# Nanobody mutations on the helical face of Cas2

The nanobody covers the face of two helices, along with a nearby loop and the N-terminus, on the CRISPR-associated endoribonuclease Cas2 from Actinomycetota. This surface mixes exposed aromatic side chains with acidic ones. All structures and changes in binding described here come from computation, not experiment.

Target sequence: MARRRYLLAYDIRDERRLRAVANCVEGYGHRMQYSVFICDLSPAELVFLRTDIDQLICHSEDSIMLIDLGSSDNPSGIVFLGRHQRLPDRGATII

Starting nanobody: EVQLVESGGGLVQPGGSLRLSCTASGMISDITIMGWYRQAPGNQRELAATISKYGSTLYADSVKGRFTISRDKNTVYLQMNSLKPEDTAVYYCHLWGLTSGGRYEDYWGQGTQVTVSS

In silico complex, binder last:
Amino acid sequence: MARRRYLLAYDIRDERRLRAVANCVEGYGHRMQYSVFICDLSPAELVFLRTDIDQLICHSEDSIMLIDLGSSDNPSGIVFLGRHQRLPDRGATII
Amino acid sequence: EVQLVESGGGLVQPGGSLRLSCTASGMISDITIMGWYRQAPGNQRELAATISKYGSTLYADSVKGRFTISRDKNTVYLQMNSLKPEDTAVYYCHLWGLTSGGRYEDYWGQGTQVTVSS
Repeated sequence: MARRRYLLAYDIRDERRLRAVANCVEGYGHRMQYSVFICDLSPAELVFLRTDIDQLICHSEDSIMLIDLGSSDNPSGIVFLGRHQRLPDRGATII
Repeated sequence: EVQLVESGGGLVQPGGSLRLSCTASGMISDITIMGWYRQAPGNQRELAATISKYGSTLYADSVKGRFTISRDKNTVYLQMNSLKPEDTAVYYCHLWGLTSGGRYEDYWGQGTQVTVSS
């Protein structure tokens, strides 16, 4: 099962929905900032993440951005300024 | 430690049915995804069916309409109907879940043989 790395960012306009979305995304990825996650997902896992989020948000008020950062085998051009979280190790830290 | 206990495999004739089950036990606090992968001899392991804790499901095209996945807490089920010889494989339970170690990880069962033959 091959996984690709995604950046997920969200802007949720209601506190209860915000908590629900955050809890959902925590099961799929690693928090990098308050509303920004790195998710290493197979195609099936991506479908689930999108479907699960779709059930939780208000489509007229909330927004979700998913950016394909490419294969976990390829370095990404992510640059951090200031305080930051360490990028999660891909599959190899499944030791 | 997390343990996956699989059951329900066996030998069945074409057109028959089997129901697989897999129960996750141990130090596991959240299971985002559970499912079944299968591997025929000489082939790569492939997805058969998978389900999220929110009830979303995904099936391989080759099993759609014949297999039904369902989940009850830490147990996942695969109802396999209208079985064909090409469904012959070792079926592996899979989960993606959070343990007491604070990390989400993949866990795999030992596999259960399903053989569809006349």

Numbering is sequential along each chain and follows no antibody scheme. At the start, the binder's CDR1 lies against target Gly27 and Tyr28, CDR2 covers target Phe48 and Asp52, and CDR3 reaches from target Gly27 to Met1 and Arg3. Every mutation is made in the binder, on the running best, which is initially the starting design.

## S52R and Y54F

In CDR2, Ser52 packs against target Phe48 and hydrogen-bonds to target Asp52, while Tyr54 rests on target Cys24 and Asp52. With S52R and Y54F in place, the target is predicted to be engaged far worse than by the running best. No reliable pose emerges. Arginine could pair with aspartate, but may be too long for the space serine fills.

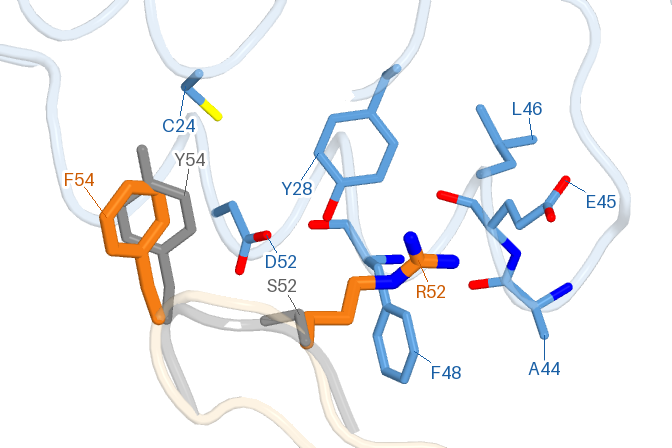
S52R and Y54F laid onto the earlier design's pose near Cys24, Phe48 and Asp52, with old side chains gray, new ones orange and target residues blue. Throughout, dashed lines are the polar contacts of just the one model drawn; the text counts only contacts that most of the models share.

## I33F and S56H

Ile33 in CDR1 touches target Tyr28, Glu45 and Phe48. Ser56 in CDR2 meets target Phe48 and Thr51 and hydrogen-bonds to Asp52. With I33F and S56H, predicted affinity falls sharply. The mutant cannot be placed with confidence, perhaps because either new ring crowds target Phe48.

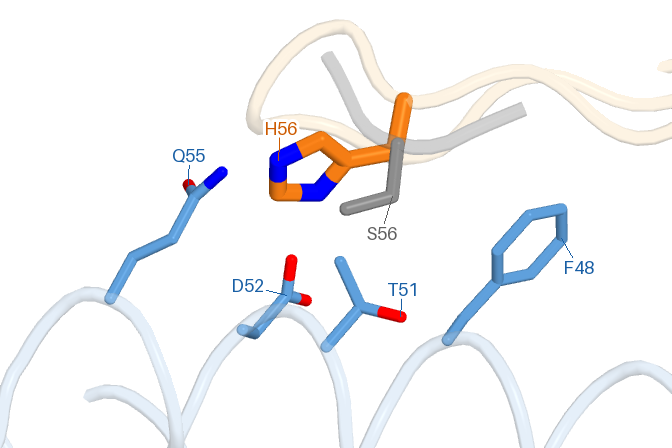
S56H beside target Phe48, Thr51, Asp52 and Gln55.

## D30R and S56N

Asp30 in CDR1 has no steady partner, and Ser56 bonds to target Asp52. Relative to the running best, D30R with S56N makes the predicted interaction stronger. Arg30 forms a salt bridge with target Glu26 and a hydrogen bond to the Asn23 backbone. Asn56 keeps serine's contacts and adds a hydrogen bond to target Gln55. Both plausibly suit this acidic, polar surface, although binder Trp96 loses its bond to the target's Gly27 backbone. Both mutations carry forward.

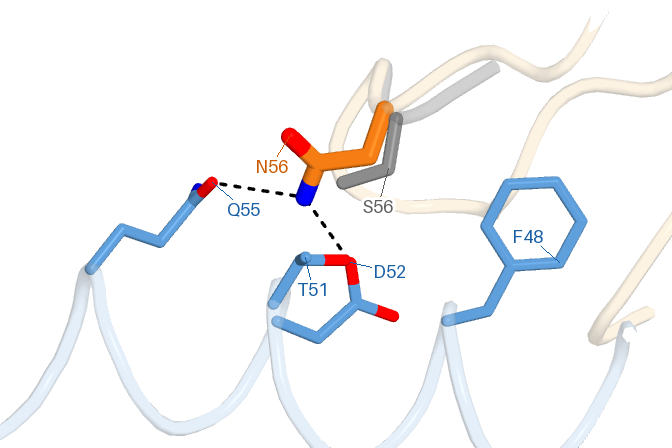
S56N with target Phe48, Thr51, Asp52 and Gln55.

## T32L and L58M

Thr32 in CDR1 packs against target Gly27 and Tyr28 and bonds to the Gly27 backbone. Leu58 in CDR2 covers target Ala44, Val47 and Phe48. Set against the running best, T32L with L58M is at a large disadvantage in predicted binding. No convincing complex forms. Leucine may be too big so close to the target's backbone, or flexible methionine may fit the nonpolar patch poorly.

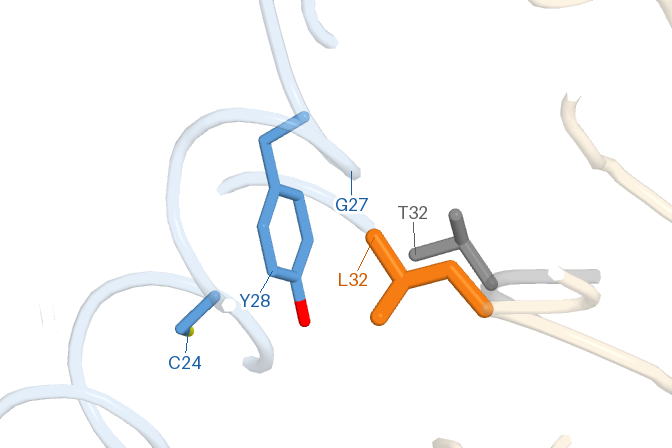
T32L near target Cys24, Gly27 and Tyr28.

## T57L and D106Y

Thr57 in CDR2 only grazes target Phe48. Asp106 in CDR3 forms a salt bridge with target Arg3, though it also lies near the like-charged Glu45. Carrying T57L and D106Y, the binder is expected to engage the target far less well than the running best. Its position is uncertain. Tyrosine cannot form the salt bridge, which is one likely cost.

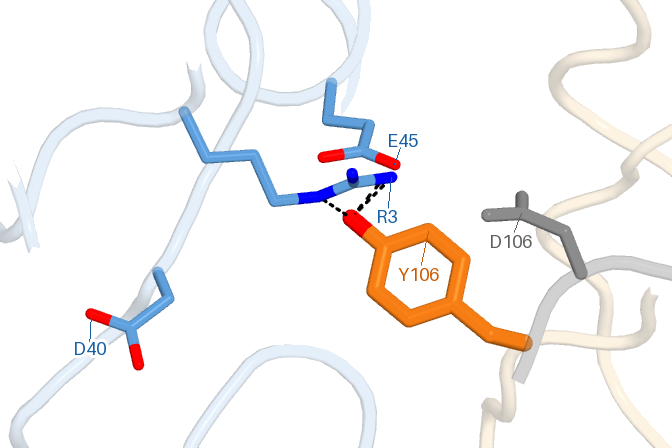
D106Y near target Arg3, Asp40 and Glu45.

## Y54H and D106S

Tyr54 now lies on target Cys24, Asp52 and Leu56, and Asp106 pairs with target Arg3. With Y54H and D106S, affinity is expected to drop steeply. Again there is no trustworthy pose. Both mutants that remove the charge at binder position 106 fare badly, which suggests that the Arg3 pairing matters, although each has a second mutation.

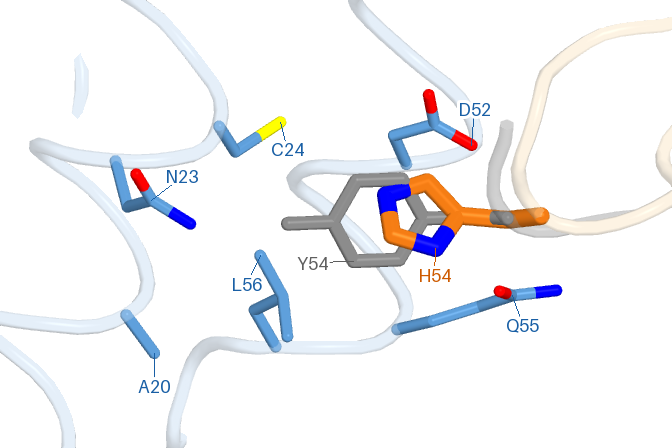
Y54H among target Asn23, Cys24, Asp52 and Leu56.

## I51Y and W96Y

Ile51 in CDR2 brushes target Phe48, while Trp96 in CDR3 spans target Arg3, Tyr28, Leu41 and Glu45. Compared with the running best, I51Y and W96Y make the modelled interaction much weaker. The binder finds no clear placement. Tyrosine may cover too little of tryptophan's site, and a ring at position 51 could disturb the nanobody's own packing.

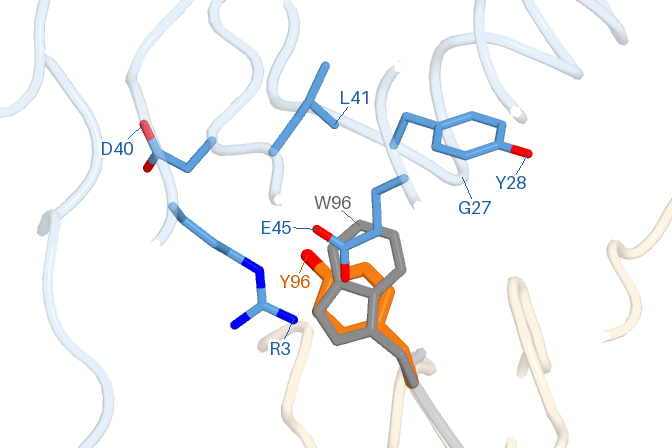
W96Y among target Arg3, Tyr28, Leu41 and Glu45.

## T57P and W96F

Thr57 sits at the fringe of target Phe48, and Trp96 links the target's Arg3 and Tyr28 with Leu41 and Glu45. Between this mutant and the running best, predicted binding favors the running best by a wide margin. Phe96 retains only target Arg3 and Glu45, and Pro57 remains marginal. Binder Asn56 and Leu58 also slip off target Phe48 and Val47, respectively. The smaller ring probably underfills its site, and proline may distort CDR2.

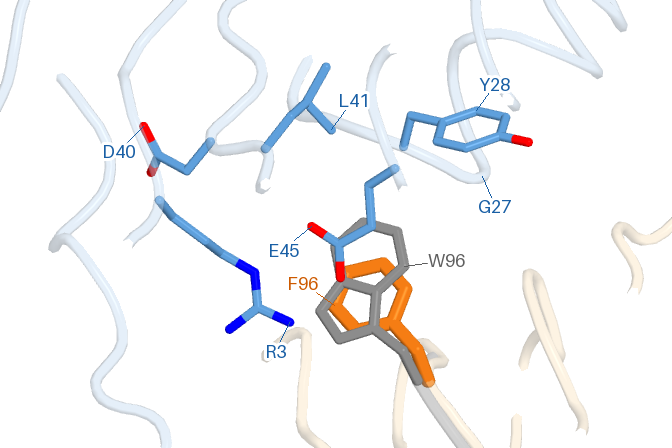
W96F with target Arg3, Tyr28, Leu41 and Glu45.

## R30K and Y104W

Arg30 engages target Asn23 and Glu26. Tyr104 in CDR3 lies along target Gly27 to His30 and bonds to the backbone of Glu26 and Gly29. With R30K and Y104W in place, the target is predicted to be held about as well as by the running best. Lys30 keeps the salt bridge but loses the Asn23 bond. Trp104 covers the same stretch, trading the backbone bonds for one to target His30. These look like roughly even exchanges, and neither is kept.

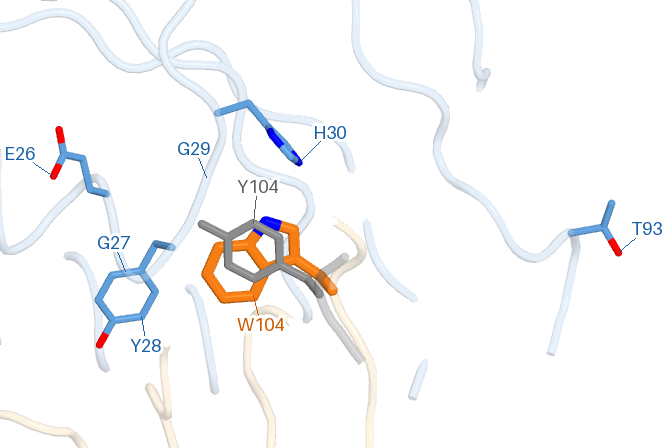
Y104W along target Glu26 to His30.

## T50P and Y54S

Thr50 in CDR2 packs against target Phe48, and Tyr54 covers target Cys24, Asp52 and Leu56. With T50P and Y54S, predicted affinity increases. Pro50 stays on Phe48, and Ser54 hydrogen-bonds to target Asp52, while binder Ser52 gives up its bond to that residue. A small hydroxyl side chain may suit this spot better than the rings tried there, though proline's share is unknown. The gain comes even as binder Arg30 loses its salt bridge to target Glu26. This mutant becomes the running best.

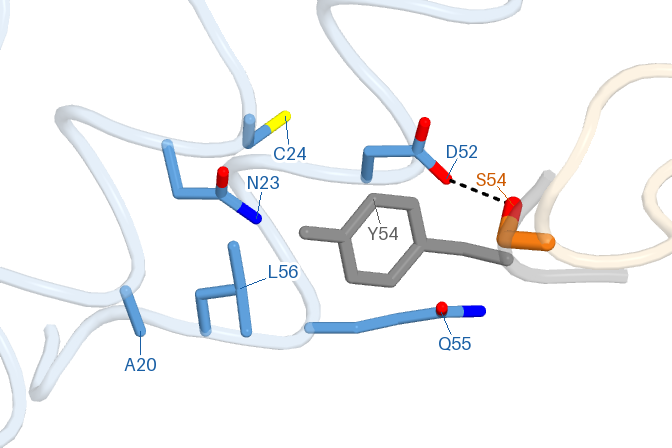
Y54S near target Cys24, Asp52, Gln55 and Leu56.

## L98F and Y104R

Leu98 in CDR3 makes no lasting contact, and Tyr104 runs along target Glu26 to His30. Relative to the running best, L98F and Y104R strengthen the computed interaction. Phe98 settles on target Gly27, where the absence of a side chain leaves room for a flat ring. Arg104 packs against target Tyr28 and Gly29 and bonds to the backbone of Glu26, Gly27 and Gly29, probably because its guanidinium suits the carbonyls at the end of a helix. Binder Arg103 loses a salt bridge to target Asp89. Both mutations are kept.

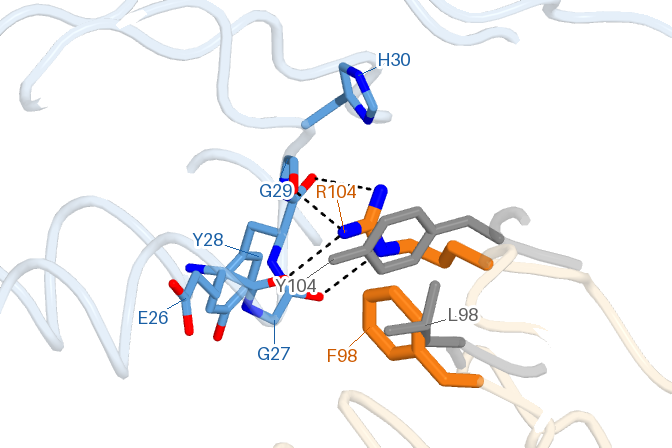
Y104R and L98F beside target Glu26, Gly27, Tyr28 and Gly29.

## I33F and S52T

Ile33 touches target Glu45 and Phe48, and Ser52 also rests on Phe48. In predicted binding, I33F with S52T trails the running best by a long way. No dependable pose results. Phe33 has now appeared in two such mutants, as has a larger residue at binder position 52, suggesting little spare room around target Phe48.

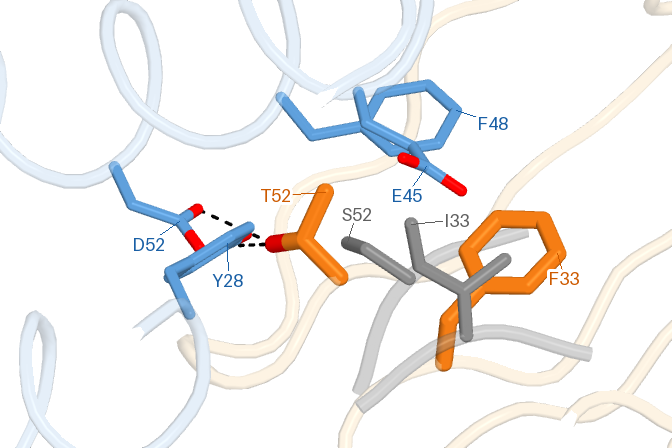
S52T and I33F near target Tyr28, Glu45, Phe48 and Asp52.

## T32V and R103S

Thr32 contacts target Gly27 and Tyr28, with a hydrogen bond to the Gly27 backbone, and Arg103 in CDR3 has no steady partner. With T32V and R103S in place, the target is predicted to be engaged better than by the running best. Val32 keeps the packing without the bond, and Ser103 stays unpaired. Binder His94 regains contact with target Met1, and binder Arg104 closes onto Gly27. Valine, unlike leucine, preserves threonine's shape and may suit Tyr28, but the contacts do not clearly explain the gain. Both mutations carry forward.

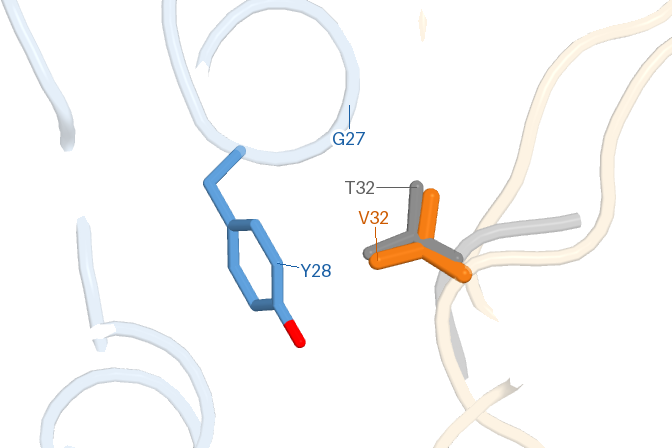
T32V against target Gly27 and Tyr28.

## L58I and W96M

Leu58 covers target Ala44, Val47 and Phe48, and Trp96 meets target Arg3, Tyr28 and Glu45. With L58I and W96M, affinity is expected to decrease. Ile58 keeps leucine's partners, but Met96 reaches only Tyr28. Binder Arg104 leaves target Gly27 and Tyr28, bonding to the Asp40 backbone and approaching the like-charged Arg3. Tryptophan's breadth may both fill this site and help position Arg104.

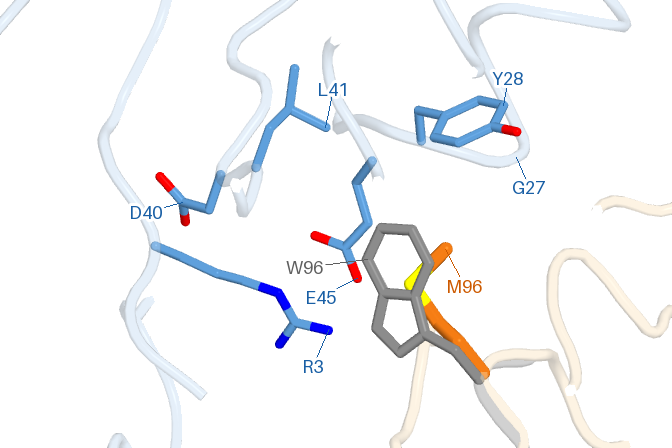
W96M among target Arg3, Tyr28, Asp40 and Glu45.

## R30D and F98L

Arg30 bonds to the backbone of target Asn23, and Phe98 lies on target Gly27. Compared with the running best, restoring the starting residues through R30D and F98L weakens the predicted interaction. Asp30 hardly reaches the target, Leu98 has no steady contact, and binder Arg104 no longer packs against Gly27. The lost contacts are a likely cause, and aspartate may also be repelled by target Glu26.

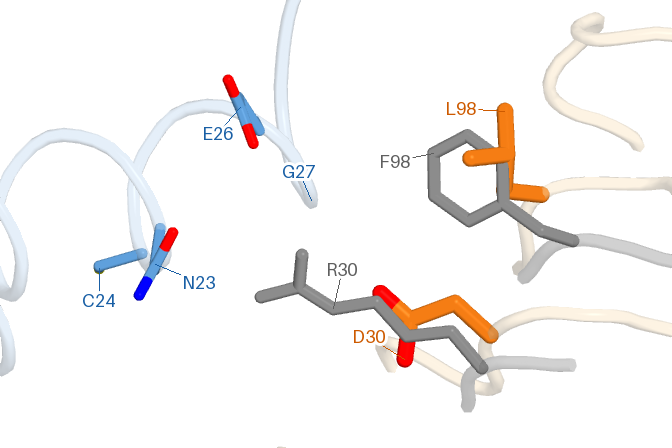
R30D and F98L near target Asn23, Glu26 and Gly27.

## L58I and F98G

Leu58 sits on target Ala44, Val47 and Phe48, and Phe98 covers target Gly27. Weighing L58I with F98G against the running best, predicted binding favors the running best. Ile58 again keeps the same partners, while Gly98 loses touch with the target and binder Arg104 lets go of Gly27. This points toward the missing ring, though isoleucine, present in two losing mutants, may contribute.

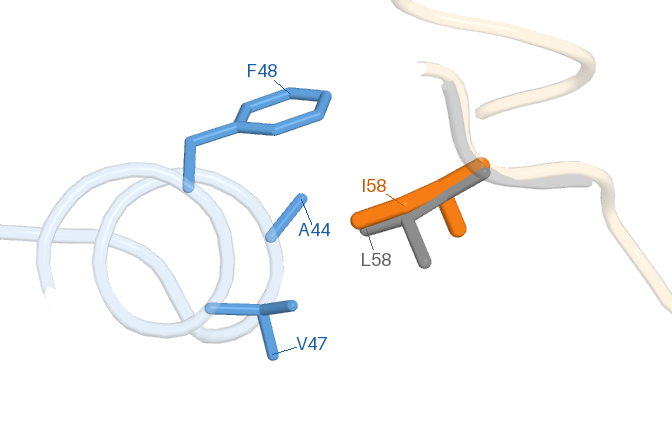
L58I against target Ala44, Val47 and Phe48.

## R30L and L58F

Arg30 reaches the target's Asn23 backbone, and Leu58 fills the patch formed by target Ala44, Val47 and Phe48. With R30L and L58F, the target is expected to be engaged less well than by the running best. Leucine's side chain cannot make the hydrogen bond and only skims target Gly27. Phe58 touches Phe48 alone, suggesting that a rigid ring fits this patch poorly.

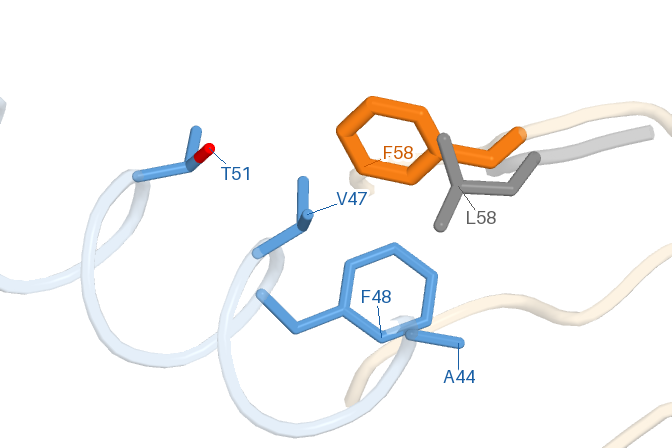
L58F near target Ala44, Val47, Phe48 and Thr51.

## The resulting design

The best design overall is the T32V and R103S mutant, which also carries D30R, T50P, Y54S, S56N, L98F and Y104R. It is predicted to bind far better than the starting nanobody, with a confidently modelled interface.

Final sequence: EVQLVESGGGLVQPGGSLRLSCTASGMISRIVIMGWYRQAPGNQRELAAPISKSGNTLYADSVKGRFTISRDKNTVYLQMNSLKPEDTAVYYCHLWGFTSGGSREDYWGQGTQVTVSS

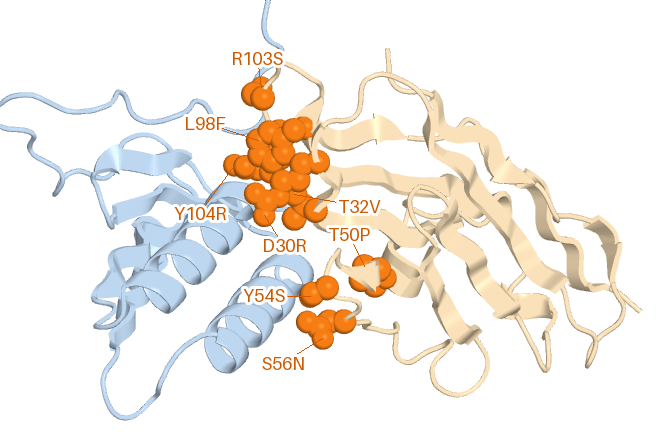
The whole final complex, with the target pale blue, the binder pale orange and side chains that differ from the start as orange spheres.

## What this target wants

Because every mutant changes two positions, these preferences are inferences. Around target Phe48, the predictions favor compact binder side chains: Ile33, Pro50 and Ser52, with Leu58 extending over Ala44 and Val47. Target Asp52 is best met by small hydrogen-bond donors, here Ser54 and Asn56.

Along target Asn23 to Gly29, the predictions favor Val32 and Phe98 for close packing over Gly27, and long, basic donors, Arg30 and Arg104, for the exposed backbone. Near target Arg3, they favor the broad ring of Trp96 and the negative charge of Asp106, while binder Tyr37, His94 and Trp108 pack against target Met1.

The predictions argue against added bulk at binder positions 32, 33 and 52, a ring at 56, an acidic or nonpolar residue at 30, and a non-aromatic one at 98. Every mutant that replaces Leu58, Trp96 or Asp106 is predicted to bind worse, so these are best left in place.